# Editing a helical minibinder against an SRPBCC family protein

The binder covered a surface of the target, an SRPBCC family protein, where helices met strands. The helical side offered exposed leucines, small alanines, a histidine and several lysines. Beside it, the strands contributed valines, aromatic rings and an arginine, with acidic loops nearby.

Target sequence: MPQAIETIDVNVPVSVAYNQWTRFEDFPQFLDEVESVRQVTDVLTEWTVEVGGNRRTFEAQITEQHPDERVAWTSTGGEADHAGVVTFHKLSDSETRVTVQIDWEPTGLLEKLGSTLGADNHAVKKSLKHFKEFVEKYGQSGEGWRGDVQ

The starting binder had 76 residues in three helices, with the third supplying most of the interface.

Starting sequence: SMSLAEQFYELANEFLNNVEDMSEEEIEEMLEEVAELIQEIIQDPEYSEDEIDDAASYFMGLMYYVATYEQEQQNQ

Predicted complex (target, then binder):
């Protein structure tokens, strides 16, 4: 069963990391492959992703959300569905450990490859590095990420 | 001539742009070829971690696109 699990330490308080992660419409600002995210309901988002000029849209549904601790989701509407969980662990007043686990269930032709050859771990690691850079720059600066959205 | 990374991106893009005209057998063969290139890149000590992560992320996007494209064609 394909599974990617990656961890990164970010130099912000746990509430800052959690709040930034749950601002799903911000993801295009730090993930180049994400063209847009639309918040459809409190638990449903619509994601448009792009590879080599080719676009796909999928929905992600939040299945569990505990402030400052974890968010779990499943993707829907595509044939390459995945489930994921992100957890947040306070290391100090100014440092958080973020762990992402993605379970991807390939079907059809992709099953014949047998695995992603570690590519899924590398992709998640890249995403976490970009999140770290973004949240450390904007989450600690006192700019508009501190819950000033009405 | 072309580096492994150049070969990977060129083949991946050819795949993305032509999948509409490929049979299932051709798609399987192309996926195997692309998978071999990405595996060689991941294992090559001359590539930086960023270069590997970028290529691997591109490969995952390709796999996702092909999987969803096949299903859409069957629903026509």
């Amino acid at each position: 069963m394909p599974q990617a699990i990656e961890t990164i330490d970010v130099n912000v308080p746990v509430s800052v990391a959690y709040n930034q992660w749950t601002r799903f419409e911000d993801f295009p600002q730090f993930l180049d492959e994400v063209e847009s995210v639309r918040q459809v309901t409190d638990v449903l988002t619509e994601w448009t992703v792009e590879v080599g000029g080719n676009r796909r849209t999928f929905e992600a549904q939040i299945t569990e959300q505990h402030p400052d601790e974890r968010v779990a989701w499943t993707s829907t509407g595509g044939e390459a569905d995945h489930a994921g969980v992100v957890t947040f662990h306070k290391l100090s007043d100014s440092e958080t450990r973020v762990t992402v686990q993605i379970d991807w269930e390939p079907t059809g032709l992709l099953e014949k490859l047998g695995s992603t050859l570690g590519a899924d771990n590398h992709a998640v690691k890249k995403s976490l590095k970009h999140f770290k850079e973004f949240v450390e720059k904007y989450g600690q600066s006192g700019e508009g990420w501190r819950g000033d959205v009405q | 001539s072309m580096s492994l990374a150049e070969q990977f991106y060129e083949l991946a893009n050819e795949f993305l742009n032509n999948v509409e005209d490929m049979s299932e057998e051709e798609i399987e063969e192309m996926l195997e070829e692309v998978a071999e290139l990405i595996q060689e890149i991941i294992q090559d000590p001359e590539y930086s971690e960023d270069e590997i992560d970028d290529a691997a992320s591109y490969f995952m996007g390709l796999m996702y696109y092909v999987a969803t494209y096949e299903q859409e064609q069957q629903n026509q």

All structures and binding effects here were computational predictions, with no experimental measurements behind them. Each trial was built on and compared with the best design up to that point, called the reference.

## Trial 1: Phe59→Met

The binder's Phe59, in the third helix, rested against the target's Ala119. With methionine there, the modelled interface deteriorated, and the starting design remained the reference.

The methionine lay against the target's Thr116 instead. Despite some gains elsewhere, the binder's Asp50 and Asp53 lost salt bridges to the target's Lys129 and Lys125, respectively. A rigid ring may have seated the helix better than a flexible chain could.

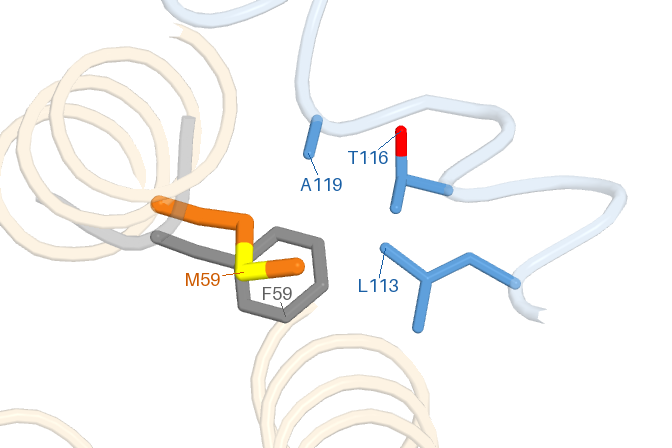
Phe59→Met near the target's Leu113, Thr116 and Ala119, with the old side chain gray, the new one orange and target residues blue. Throughout, dashed lines are the polar contacts of just the one model drawn; the text counts only contacts that most of the models share.

## Trial 2: Leu16→Ile and Ala56→Leu

Leu16, in the binder's first helix, touched the target's Val51, while Ala56, in the third, sat against the target's Ala119 and His122. Together the edits made the modelled interface deteriorate sharply, and neither was kept.

The binder could not be placed reliably, so there were no new contacts to interpret. Leucine may have been too bulky where alanine let the helices approach closely, but the branched isoleucine could also have been responsible.

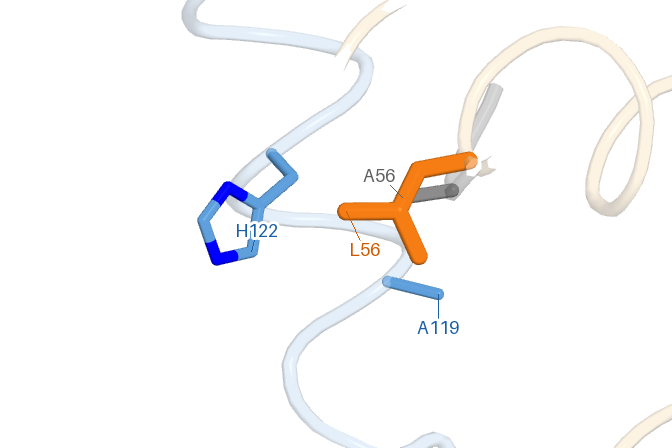
Ala56→Leu beside the target's Ala119 and His122.

## Trial 3: Asp53→Glu

From the binder's third helix, Asp53 hydrogen-bonded to the target's His122 and formed salt bridges with its Lys125 and Lys129. Lengthening the side chain improved the modelled interface, and this design became the reference.

Glu53 kept the bridge to Lys129 and lay along the target's His122, Lys126 and Lys129, although the other polar links went. The extra methylene probably let it nestle against the lysines' hydrocarbon stems while still presenting a negative charge.

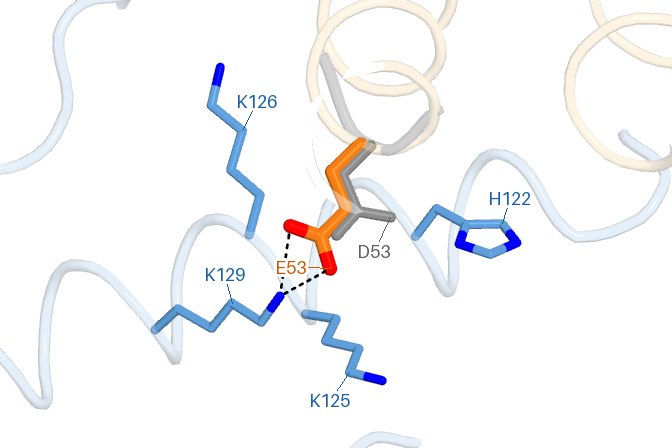
Asp53→Glu among the target's His122, Lys125, Lys126 and Lys129.

## Trial 4: Gln71→Met

Near the end of the binder's third helix, Gln71 leaned on the target's loop residue Gly78. Methionine left the modelled interface essentially unchanged and was not adopted.

It settled against the target's Glu79, and the binder's Met60 and Ala67 picked up contacts. Trading one uncharged chain for another of similar length apparently mattered little at this edge.

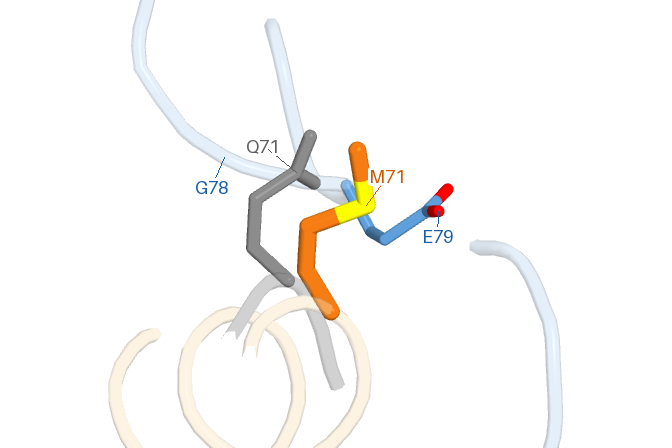
Gln71→Met by the target's Gly78 and Glu79.

## Trial 5: Ile52→Glu

The binder's Ile52, early in the third helix, pressed against the target's His122. A large deterioration of the modelled interface followed the edit, which was discarded.

Glutamate did hydrogen-bond to that histidine. The bond presumably failed to repay the loss of nonpolar contact with the ring and the cost of partly removing a carboxylate from water.

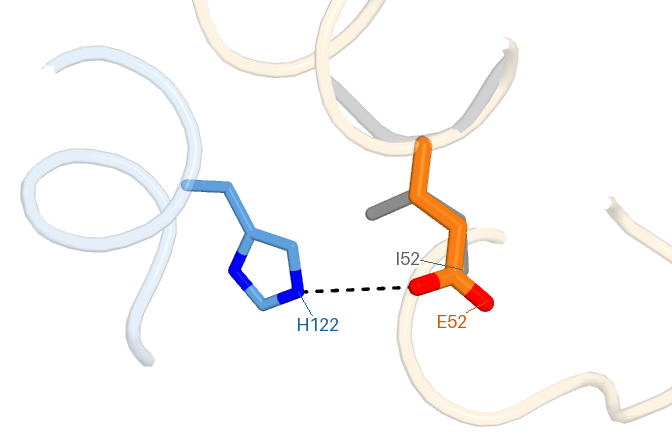
Ile52→Glu next to the target's His122.

## Trial 6: Ala35→Trp and Asp54→Gln

Ala35, in the binder's second helix, only grazed the target's Leu113. Asp54, in the third, formed a salt bridge with the target's Lys126. The modelled interface deteriorated with this pair, so the reference stood.

The tryptophan covered Leu113 and hydrogen-bonded to the backbone of the target's Ser115, whereas the glutamine scarcely reached Lys126. The lost charge pair may have outweighed the added contact, or the bulky ring may itself have been a burden; the edits were not separated.

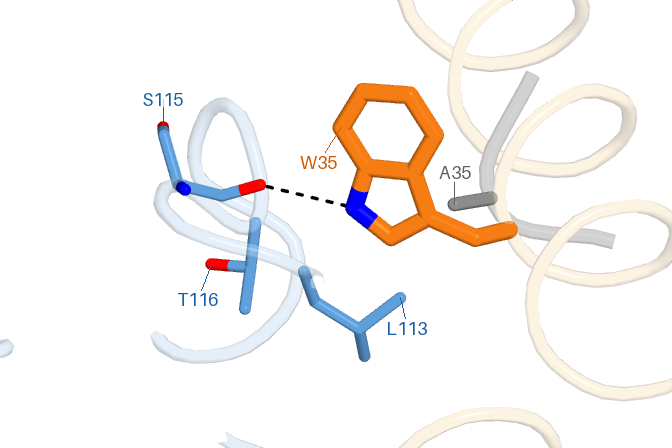
Ala35→Trp near the target's Leu113, Ser115 and Thr116.

## Trial 7: Glu28→Pro

In the binder's second helix, Glu28 lay alongside the target's Lys112 and made a salt bridge with it. The modelled interface held about steady with proline, and the reference kept its glutamate.

Proline only brushed the target's Leu109 and Lys112, and the binder's Glu24 lost touch with Leu109. This suggested that the exposed salt bridge was worth little. Proline's place fairly early in the helix may have limited its usual disruption.

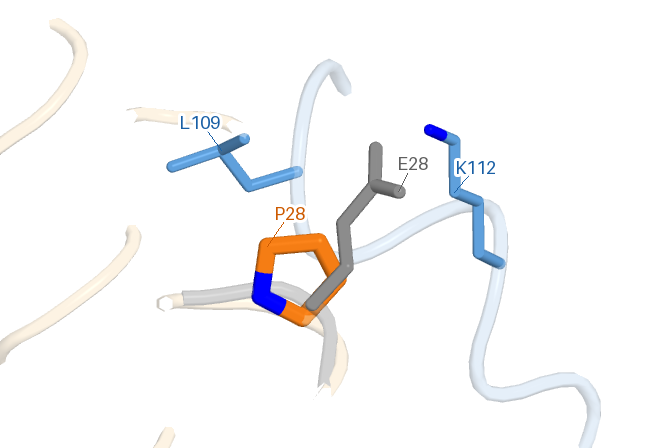
Glu28→Pro beside the target's Leu109 and Lys112.

## Trial 8: Met63→Lys

Met63, midway along the binder's third helix, contacted the target's Leu110 and Leu113. Putting a charge into this greasy setting improved the modelled interface, and Lys63 joined Glu53 in the reference.

The lysine ran along the target's Trp104 and Leu113 and formed a salt bridge with its Asp120. It probably suited the site because its hydrocarbon stem could stand in for methionine while its tip reached an acidic partner.

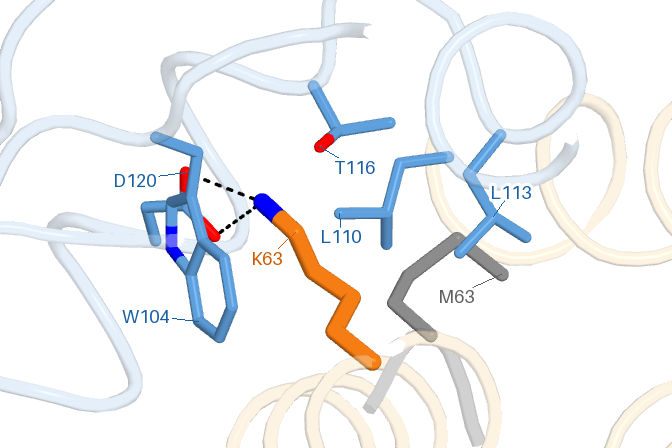
Met63→Lys among the target's Trp104, Leu110, Leu113 and Asp120.

## Trial 9: Tyr64→Phe and Gln71→Arg

In the binder's third helix, Tyr64 sat among the target's Phe58, His82 and Trp104, hydrogen-bonding to the histidine. Gln71 by now merely skimmed the target's loop from Thr76 to Gly78. The modelled interface improved, and both edits were carried forward.

Phe64 gave up the hydrogen bond but kept its aromatic neighbours and added the target's Val49. Arg71 hydrogen-bonded to the backbone of the target's Glu79 and formed a salt bridge with its Asp81. Elsewhere, the binder's Glu20 paired with the target's Arg56. A less polar ring in the hydrophobic cluster and a positive charge at the acidic loop were both plausible gains, but neither could be credited alone.

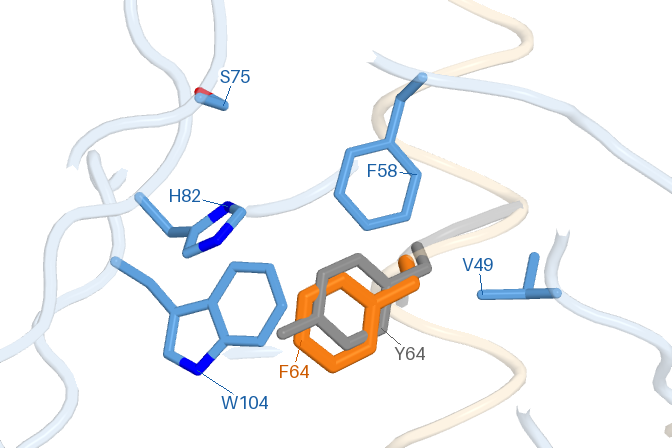
Tyr64→Phe amid the target's Val49, Phe58, His82 and Trp104.

## Trial 10: Ser57→Gln

Ser57, on the binder's third helix, hydrogen-bonded to the target's Glu33 and touched its Lys126. The longer side chain caused the modelled interface to deteriorate, and serine stayed.

Glutamine contacted and hydrogen-bonded to both residues, which looked favorable locally. However, the binder's Asn17 lost its hydrogen bond to the target's Asn54, and the binder's Glu20 lost its bridge to the target's Arg56. Accommodating glutamine may have shifted the binder at the expense of these distant links.

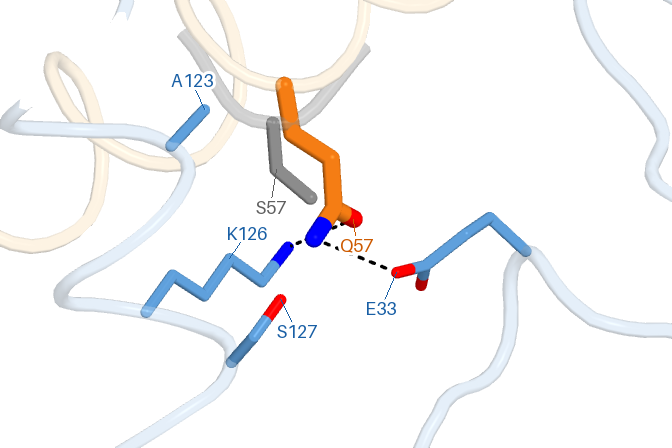
Ser57→Gln near the target's Glu33 and Lys126.

## Trial 11: Glu28→Asp

The binder's Glu28 still lay against the target's Lys112, now without a salt bridge. On shortening it to aspartate, the modelled interface deteriorated, leaving the reference as it was.

Aspartate did form a bridge to Lys112, but the binder's Leu31 and Glu32 lost contact with the target's Leu109 and Lys112, respectively. The short acid may have drawn the lysine into a less useful arrangement. Poor helix propensity alone was an unlikely explanation, since proline had been tolerated here in an earlier reference.

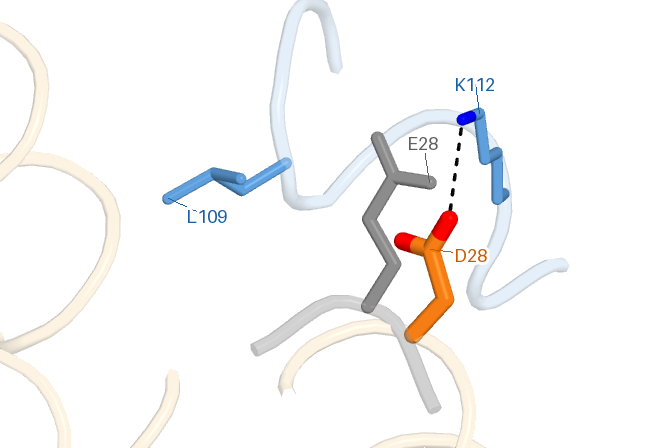
Glu28→Asp by the target's Leu109 and Lys112.

## Trial 12: Asp54→Pro and Met60→Leu

Both positions were in the binder's third helix, where Asp54 paired with the target's Lys126 and Met60 lay over the target's Asp120 and Ala123. The combination made the modelled interface deteriorate and was dropped.

Proline hardly met Lys126, while leucine kept Ala123 and exchanged Asp120 for the target's Trp104. The salt bridge had gone, as in trial 6, and proline may also have strained the helix. The leucine's own effect remained unknown.

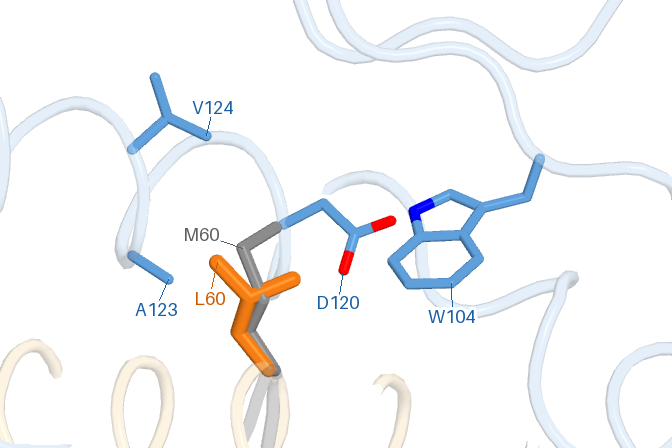
Met60→Leu near the target's Trp104, Asp120 and Ala123.

## Trial 13: Ile42→Ser

Late in the binder's second helix, Ile42 covered the target's Gly118, Ala119 and His122. The modelled interface deteriorated severely with serine, so isoleucine was retained.

Serine made only glancing contact with His122, and the binder's Phe59 lost touch with the target's Leu113. Glycine and alanine offer little bulk, so this patch probably relied on the binder to supply a sizeable hydrophobic side chain.

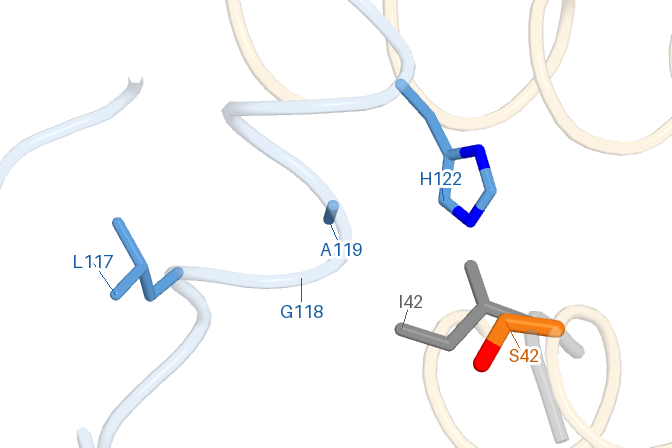
Ile42→Ser facing the target's Gly118, Ala119 and His122.

## Trial 14: Leu31→Glu

Leu31 reached from the binder's second helix to the target's Leu109 and Leu113. Glutamate brought a deterioration in the modelled interface and was set aside.

It still touched both leucines, though the binder's Glu28 lost contact with the target's Lys112. The likely cost was a charge placed against nonpolar side chains without the sort of partner that the binder's Lys63 had found.

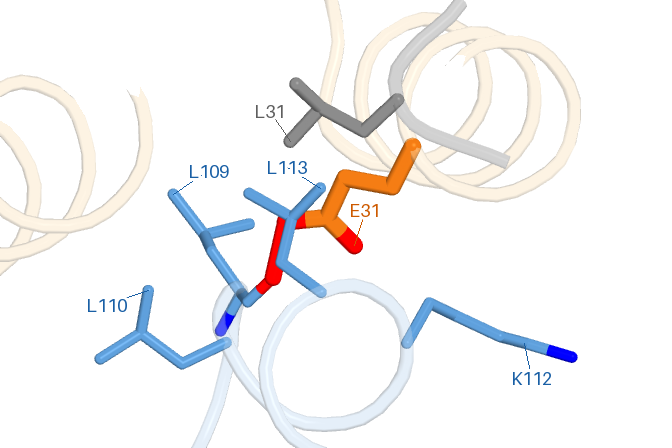
Leu31→Glu against the target's Leu109 and Leu113.

## Trial 15: Arg71→Lys

The binder's Arg71 held the backbone of the target's Glu79 by a hydrogen bond and its Asp81 by a salt bridge. Lysine made no appreciable difference to the modelled interface, and arginine remained in the reference.

Lys71 preserved both interactions, touched the target's Gly77 and added a hydrogen bond to the backbone of its Thr76. Either long, positive side chain seemed able to serve this loop.

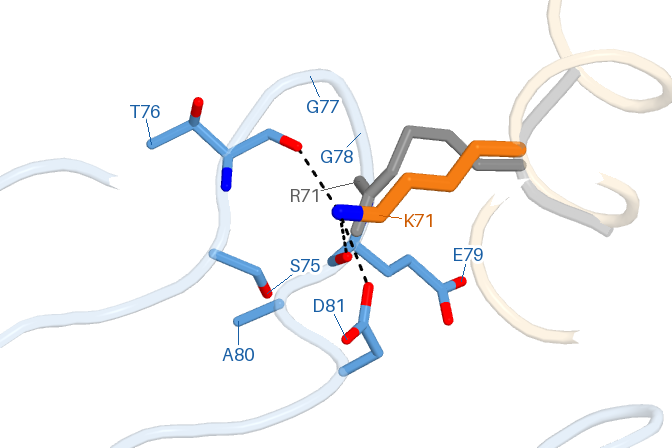
Arg71→Lys at the target's loop around Thr76, Glu79 and Asp81.

## Trial 16: Leu31→Asp and Ala56→Thr

The binder's Leu31 lay on the target's Leu109 and Leu113, and the binder's Ala56 fitted against the target's Ala119, His122 and Ala123. With both replaced, the modelled interface deteriorated steeply, and neither edit was taken up.

Aspartate retained only Leu113, threonine lost Ala123, and the binder's Ile42 came away from the target's Gly118. An acid at position 31 probably hurt as it had in trial 14, and the branched threonine may have crowded a tight spot. Their shares could not be assigned.

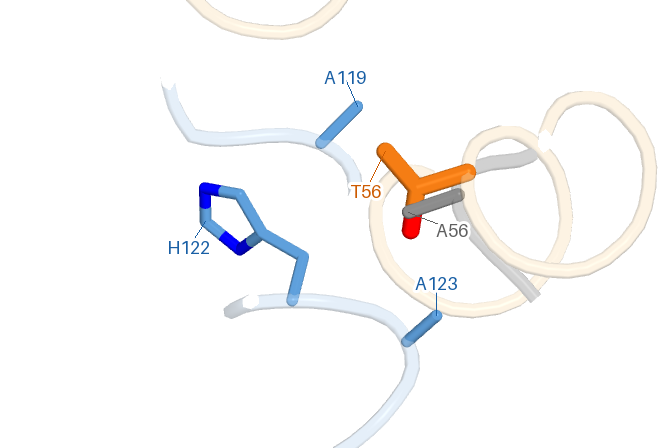
Ala56→Thr beside the target's Ala119, His122 and Ala123.

## The final design

The best design was the reference established in trial 9, carrying Asp53→Glu, Met63→Lys, Tyr64→Phe and Gln71→Arg, all in the third helix. Its interface was confidently predicted and, in the model, greatly improved over the start.

Final sequence: SMSLAEQFYELANEFLNNVEDMSEEEIEEMLEEVAELIQEIIQDPEYSEDEIEDAASYFMGLKFYVATYEREQQNQ

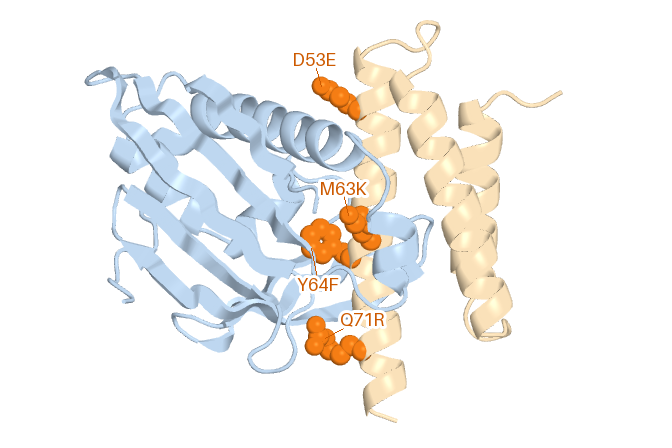
The whole final complex, with the target pale blue, the binder pale orange and side chains differing from the start as orange spheres.

## What the target wanted

The predictions favored hydrophobic cover over the target's helices. The binder's Ile42 and Ile52, around the target's His122, suffered most from single polar replacements. Leu31 suited the target's exposed leucines better than an acid, and Phe59 did better than methionine. Alanine looked safest at binder position 56, though larger residues were tried only alongside other edits, and serine outperformed glutamine at 57.

Charge was favored where a long side chain could both lie along the surface and reach a partner: the binder's Glu53 at the target's Lys129, and the binder's Lys63 across the target's Trp104 to its Asp120. Phenylalanine at binder position 64, in the aromatic cluster, was favored jointly with arginine at 71, near the target's Asp81, where lysine did about as well. Keeping the binder's Asp54 opposite the target's Lys126 seemed prudent, on evidence from paired edits only.

The predictions argued against acids on the nonpolar contacts, against shrinking Ile42 and, less certainly, against bulk where the helices came closest. An added hydrogen bond or salt bridge was no guarantee of a gain when it came at the cost of close contact, locally or elsewhere in the interface.